# Substitutions in a nanobody against a bacterial transcriptional regulator

The starting design is a 120-residue nanobody that sits against a mostly helical surface of its target, a bacterial transcriptional regulator. All structures and binding effects described here, however plausible, are computed rather than measured.

Target: MSNAGQTKESGAAKSSKSTCLEPCPIERGMRILGGKWKASILWHLKDEPVRFNDLCRQLGGASKKMVDQRLKEMEEIGLVRRNVLSTRPIAVSYEITEFGRSALCVLEELKEWTEKYGV

Starting nanobody: QWQLVESGGGLVQAGGSLRLSCTASGFTFSLYLMAWYRQTAGNEREWVAFINKFDITEYAKSVKGRFTISRDNAKNTVYLQMNSLKPEDTAVYYCATLHGYGSYGYTYHWGQGTPVTVSS

Structure prediction before any mutation:
């Protein structure tokens, strides 16, 4: 029952050999990384933890409410982690996780592809 | 109503092991990241580990290699296996999940905590 066990299903999952099964791995990845602001947030967190208000400033054009909502979604997936810096007054920072960092290479490849073809 | 109930805490000698359990109800457990935090008197809660809905795990540096988080979706239960315990692991341990974004969960939902004491 544990997903930490042997990869029986994936080891025998030859069903992905010719087509993407639904939802295929690409579609599953896009559900994690796609959508407005998530990739930008990850990129802004790549080097150091960033306080919420600073992150909102760095993401010009996004409201604080929208950024907060995206961060909650990303925290739920495990791409980022929230650090409480103080409670009076409330101050939090966000930090990219190892799982989130593993996605940066995918984003870099996407960036290179879009730049190459001017899309 | 979302509920998280921790159990398995107790007194253990340094070098020993404990397994904490947290049973959840009131939400679709398999869809949510589950986490363990701990707190000593006079301090903020400290993150210990998480496991997301894809069973990807992450650990605080202070526990990596000694603690293992796991989940059993059929039992709505997340576990924390704590090995090679040290006196500095003494704390109240809390199970937590992020409240779903349809419920405006900008905050974690917490259990009541289970105390762990590691004697030297």
């Amino acid at each position: 029952m544990s997903n930490a066990g042997q990869t029986k299903e994936s080891g025998a999952a030859k069903s992905s050999k010719s087509t993407c099964l639904e939802p295929c791995p690409i579609e599953r990845g896009m559900r994690i990384l796609g959508g407005k602001w998530k990739a930008s947030i990850l990129w802004h967190l790549k080097d150091e933890p960033v306080r919420f208000n600073d992150l909102c400033r760095q993401l010009g054009g996004a409201s604080k409410k929208m950024v907060d909502q995206r961060l909650k979604e990303m925290e739920e997936i495990g791409l980022v982690r929230r650090n409480v810096l103080s409670t009076r007054p409330i101050a939090v920072s966000y930090e990219i996780t190892e799982f989130g960092r593993s996605a940066l290479c995918v984003l870099e490849e996407l960036k290179e592809w879009t730049e190459k073809y001017g899309v | 109503q979302w509920q998280l109930v921790e159990s398995g805490g107790g007194l253990v000698q340094a070098g020993g092991s404990l397994r904490l359990s947290c049973t959840a109800s009131g939400f679709t457990f398999s869809l949510y990241l589950m986490a363990w935090y701990r707190q000593t008197a006079g301090n903020e809660r400290e993150w210990v580990a998480f496991i997301n809905k894809f069973d990807i795990t992450e650990y605080a540096k202070s526990v990596k290699g000694r603690f293992t988080i796991s989940r059993d979706n059929a039992k709505n239960t997340v576990y924390l296996q704590m090995n090679s315990l040290k006196p500095e692991d003494t704390a109240v341990y809390y199970c937590a999940t992020l409240h779903g974004y349809g419920s405006y969960g900008y905050t974690y939902h917490w259990g009541q905590g289970t105390p762990v004491t590691v004697s030297s």

Numbering is sequential along each chain, without an antibody scheme. The binder's CDR1 meets target E76 through Y32 and L33. In CDR2, F50 rests on target G78 and T97, N52 hydrogen-bonds to the backbone of target I77, F54 and I56 touch target I32 and F99 respectively, and E58 lies against target T97 and E98.

In CDR3, L98 contacts target E75 and E76, Y101 and Y106 lean on target K72, and Y108 hydrogen-bonds to target E75. From the framework, W47 touches target R81 and K64 forms a salt bridge with target E98.

Each candidate is compared with the baseline, the best design so far. All substitutions are in the binder.

## K53R+Y104P

K53R+Y104P is predicted to boost binding and becomes the baseline. Neither position 53 in CDR2 nor 104 in CDR3 touches the target consistently, before or after, and binder L33 loses its backbone hydrogen bond to target E76. Proline may stiffen the loop, but the contacts do not explain the gain, and neither substitution can be credited alone.

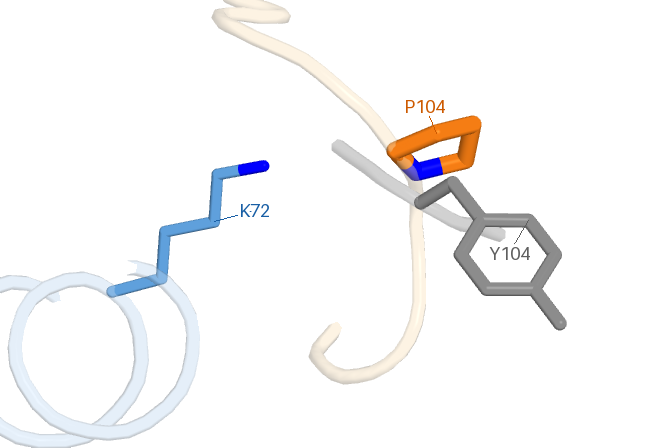
Y104P near target K72, with the old side chain gray, the new one orange and the target blue. In every panel, a dashed line is a polar contact in that particular model; the description keeps to bonds found in a majority of the models.

## G100A+Y106F

With G100A+Y106F, the nanobody is expected to be a much weaker binder. In the baseline, these CDR3 residues only graze target E76 and K72 respectively; the candidate cannot be placed reliably. Alanine may crowd the loop or restrict its backbone, though the lost tyrosine hydroxyl could also matter.

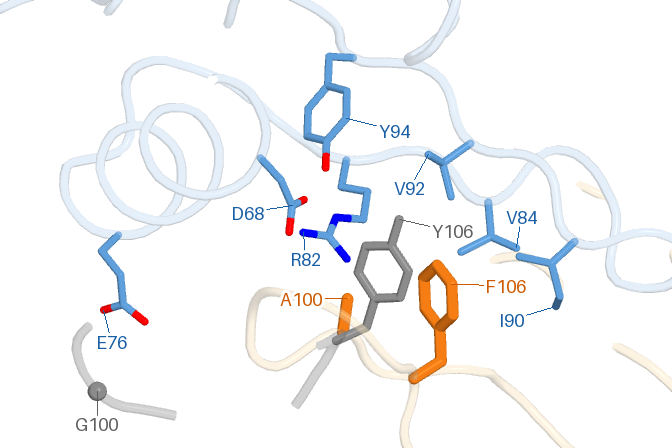
G100A+Y106F, with target residues including D68, E76 and R82.

## L33F

L33F ranks far lower. The CDR1 leucine lies against target E76, and with phenylalanine no convincing binding arrangement emerges. Both side chains are hydrophobic, so the ring's size or shape is the likely problem.

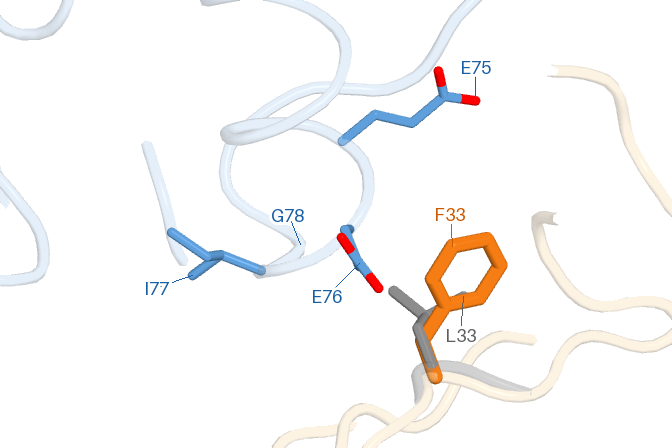
L33F overlaid on the baseline pose, beside target E75, E76, I77 and G78.

## G105D

G105D is predicted to be tolerated, with no real change, and the baseline stays. The CDR3 glycine makes a backbone hydrogen bond to target K72. Aspartate finds no lasting contact, despite a charge that could attract the lysine, which suggests that the bond is dispensable.

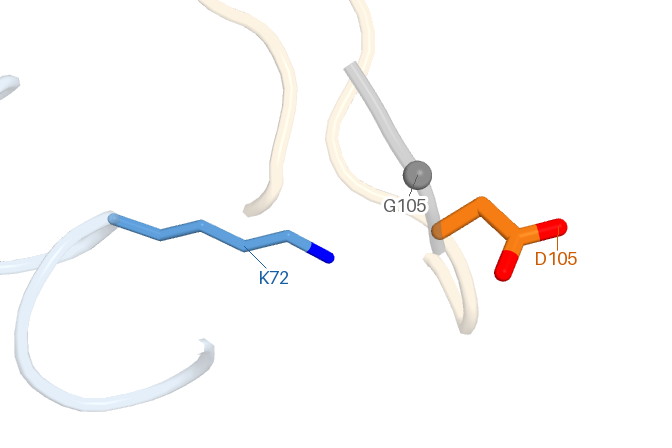
G105D near target K72.

## G105R

G105R ranks about level with the baseline and is not kept. Arginine also gives up the bond to target K72 without replacing it. Since opposite charges fare alike, a side chain here probably faces solvent.

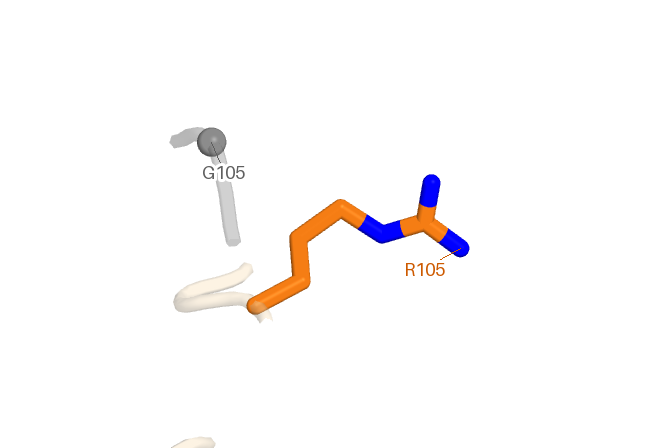
G105R, with the earlier binder overlaid on the candidate's pose and no target residue near enough to draw.

## Y32A

Y32A brings a large predicted gain and is carried forward. The CDR1 tyrosine rests on target E76, whereas alanine has no regular contact. Meanwhile, binder G100 gains a backbone hydrogen bond to that same glutamate. Removing the ring plausibly lets CDR3 settle against the target: a side chain can make a contact and still obstruct a better one.

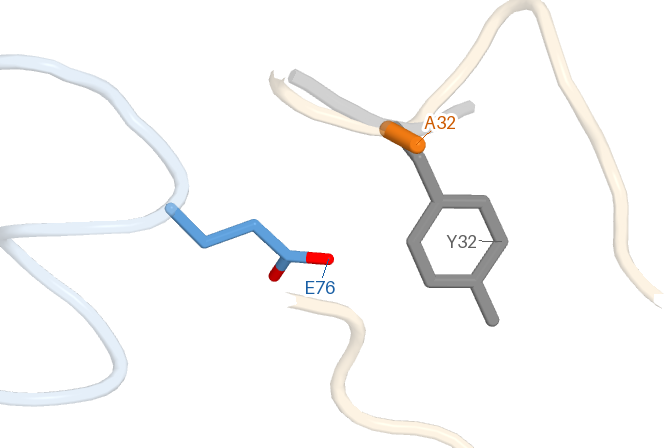
Y32A beside target E76.

## L33Y+E58S

L33Y+E58S is predicted to be severely damaging. In the baseline, binder L33 touches target E76, while E58 in CDR2 fits against target T97 and E98 and hydrogen-bonds to the latter's backbone. The candidate has no dependable pose. Serine would relieve the repulsion between neighboring glutamates, but it has less reach, and a ring at position 33 may be enough to explain the loss, as with L33F.

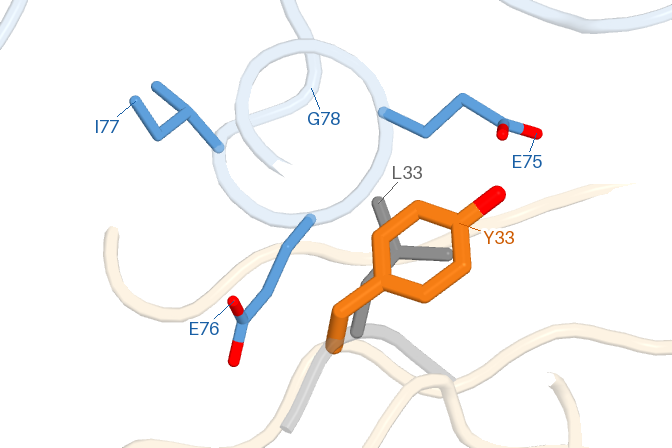
L33Y beside target E75, E76, I77 and G78.

## L98D+Y108Q

L98D+Y108Q is predicted to diminish binding sharply. In the baseline's CDR3, L98 contacts target K72 and E75, and Y108 hydrogen-bonds to target E75 while also touching target R82. The candidate's placement is uncertain. Aspartate would put a negative charge near the target's glutamates, and glutamine would remove an aromatic surface; either could be responsible.

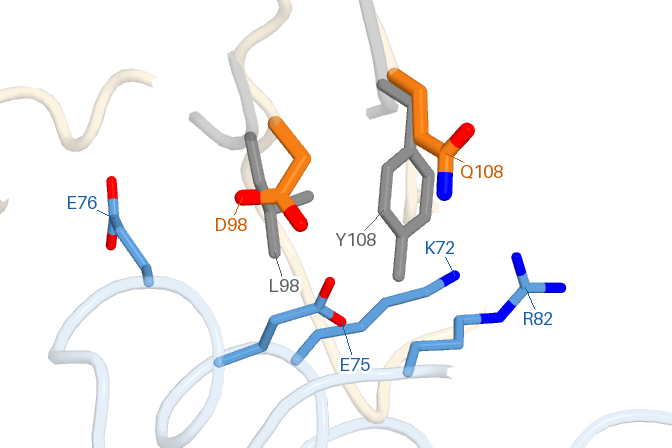
L98D+Y108Q overlaid on the baseline pose, with target K72, E75, E76 and R82.

## F50L+N52D

F50L+N52D gives a large predicted loss. In CDR2, F50 covers target G78 and T97, and N52 bonds to the backbone of target I77. No trustworthy complex is modelled once both change. Leucine lacks the flat ring, and aspartate lacks asparagine's hydrogen-bond donor, so both contacts may suffer.

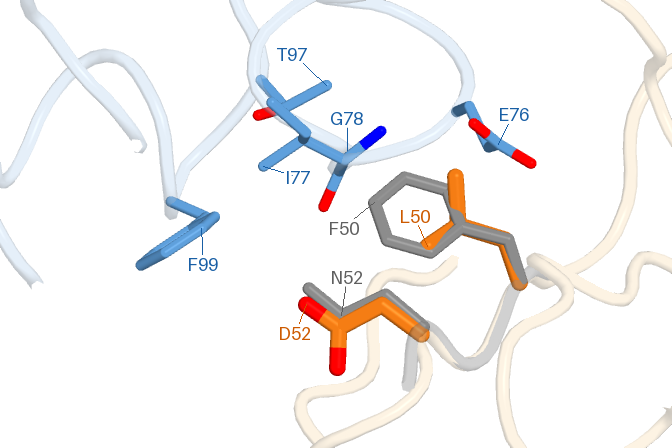
F50L+N52D superimposed on the baseline pose, with target I77, G78 and T97 among the residues drawn.

## Y106K

Y106K leaves predicted binding essentially unchanged and is not adopted. In the current baseline, this CDR3 tyrosine lies across target Q69, K72, E73 and E76, hydrogen-bonding to the last. Lysine makes only a backbone hydrogen bond to target K72. The ring apparently contributes less than its broad footprint suggests, or the new bond compensates.

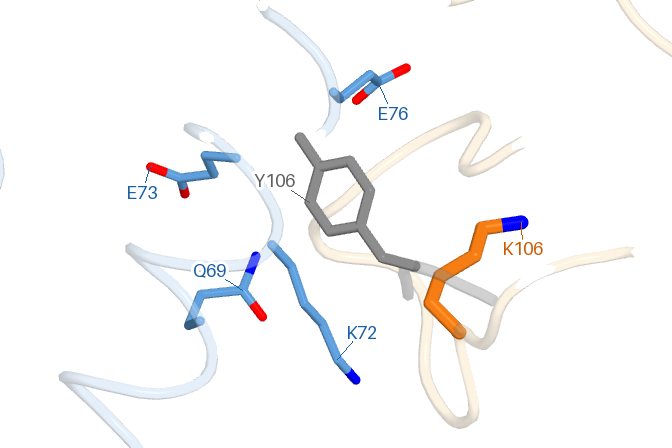
Y106K with target Q69, K72, E73 and E76.

## F50Y+N52G

The F50Y+N52G candidate ranks far below the baseline. Its position on the target is unresolved. Tyrosine adds a hydroxyl to the CDR2 ring that meets target G78 and T97, while glycine removes the side chain that bonds to target I77. Crowding or the missing bond could each account for the result.

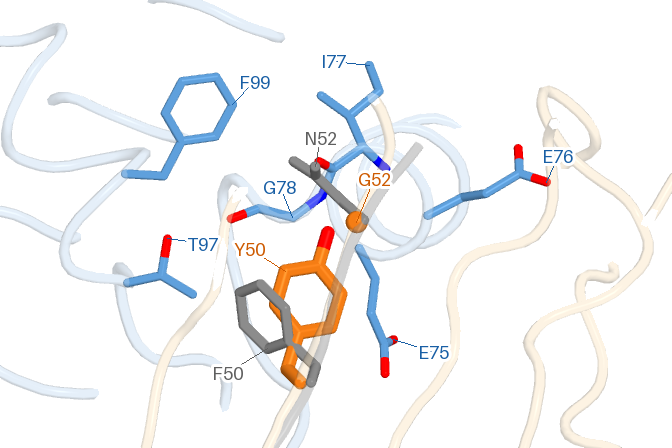
F50Y+N52G overlaid on the baseline pose, with target residues including I77, G78 and T97.

## Y106N+Y108R

Y106N+Y108R is predicted to be advantageous, and both CDR3 substitutions enter the baseline. Binder N106 keeps none of the tyrosine's contacts. Binder R108 trades a hydrogen bond and ring packing for a salt bridge with target E75, although it sits near the positively charged target R82.

Nearby, binder Y101 gains contact with target K72 and E75, including a hydrogen bond to the latter, while binder L98 loses contact with target K72. Better engagement of the glutamate plausibly outweighs the losses, but the credit belongs to the pair.

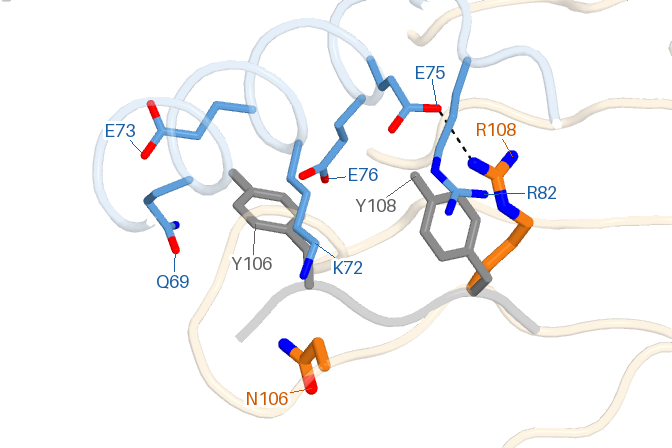
Y106N+Y108R with target Q69, K72, E73, E75, E76 and R82.

## L31F+P104G

L31F+P104G is expected to make a far weaker binder. Position 31 in CDR1 only brushes target E76 with either side chain. In CDR3, glycine loses proline's faint contact with target Q69, and binder Y101 loses its hydrogen bond to target E75. A more flexible loop could explain this, though the phenylalanine may share responsibility.

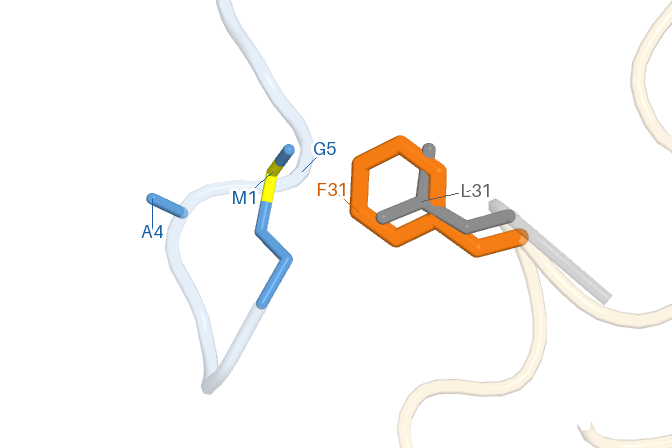
L31F with target M1, A4 and G5.

## L31D+N52L

Predicted binding falls steeply with L31D+N52L, and no reliable pose remains. Aspartate brings negative charge to a CDR1 position that skims target E76. In CDR2, leucine's side chain cannot reproduce asparagine's hydrogen bond to target I77. Both are plausible costs, and they cannot be separated here.

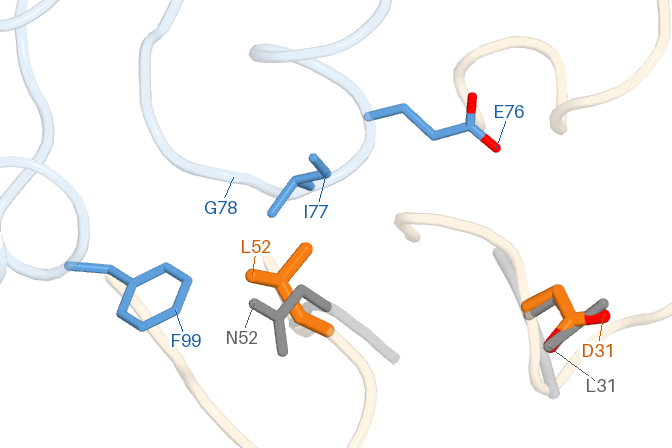
L31D+N52L superimposed on the baseline pose, beside target E76, I77, G78 and F99.

## F50L+E58G

F50L+E58G ranks much lower. Both original CDR2 residues touch target T97, with F50 extending to target G78 and E58 bonding to the backbone of target E98. The candidate cannot be positioned with confidence, perhaps because shrinking both side chains leaves this patch poorly supported.

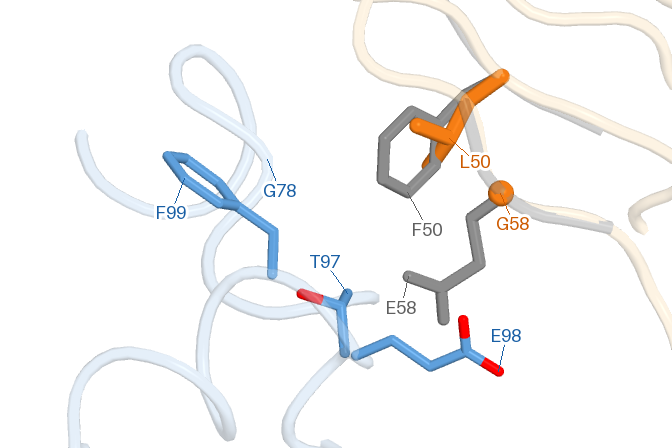
F50L+E58G overlaid on the baseline pose, with target G78, T97, E98 and F99.

## G100L

G100L is predicted to be highly damaging. The CDR3 glycine makes a backbone hydrogen bond to target E76, and the leucine variant has no well-defined placement. Together with G100A+Y106F, this suggests that the position needs glycine's small size or backbone freedom.

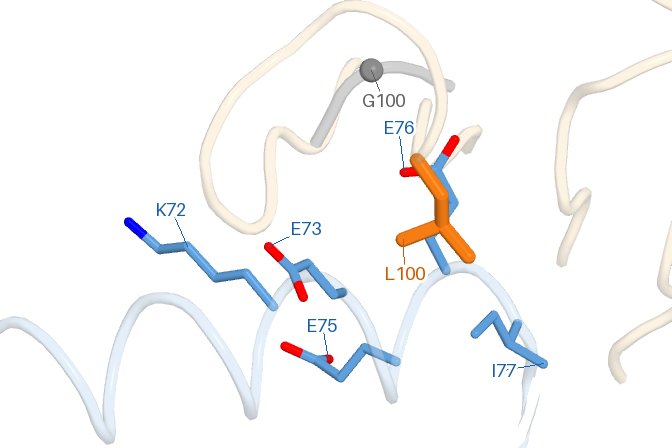
G100L superimposed on the baseline pose, among target K72, E73, E75, E76 and I77.

## The final design and what the target favors

The best design carries Y32A+K53R+Y104P+Y106N+Y108R. It ranks far higher than the start, and its interface is predicted with confidence.

Final nanobody: QWQLVESGGGLVQAGGSLRLSCTASGFTFSLALMAWYRQTAGNEREWVAFINRFDITEYAKSVKGRFTISRDNAKNTVYLQMNSLKPEDTAVYYCATLHGYGSPGNTRHWGQGTPVTVSS

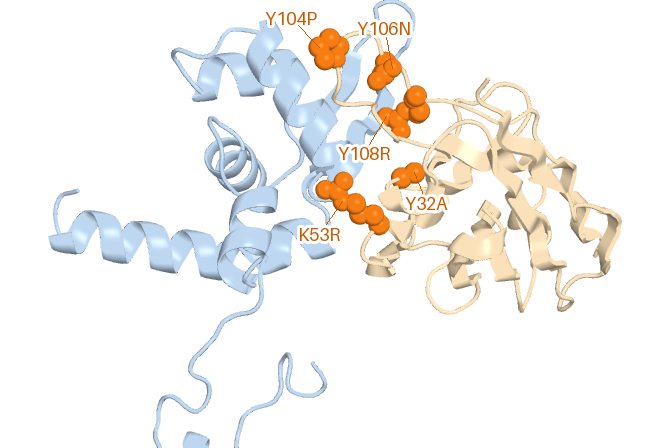
The final complex, with the target pale blue, the binder pale orange and side chains that differ from the start as orange spheres.

Around the target's acidic E75 and E76, the predictions favor leucines at binder positions 33 and 98, a small side chain at 32 and glycine at 100. Binder Y101 and R108 engage target E75 through a hydrogen bond and a salt bridge, with the arginine assessed only alongside N106. Proline is favored at binder position 104, also on paired evidence, while 105 and 106 accept varied side chains.

Along target I77, G78, T97 and E98, the predictions favor keeping the binder's aromatic F50, amide-bearing N52 and hydrogen-bonding E58, although none is varied alone. Binder W47, F54, I56 and K64 also line the interface but remain untested. The changes to avoid are rings at binder position 33, added bulk at 100 and, less certainly, new negative charge close to the target's glutamates.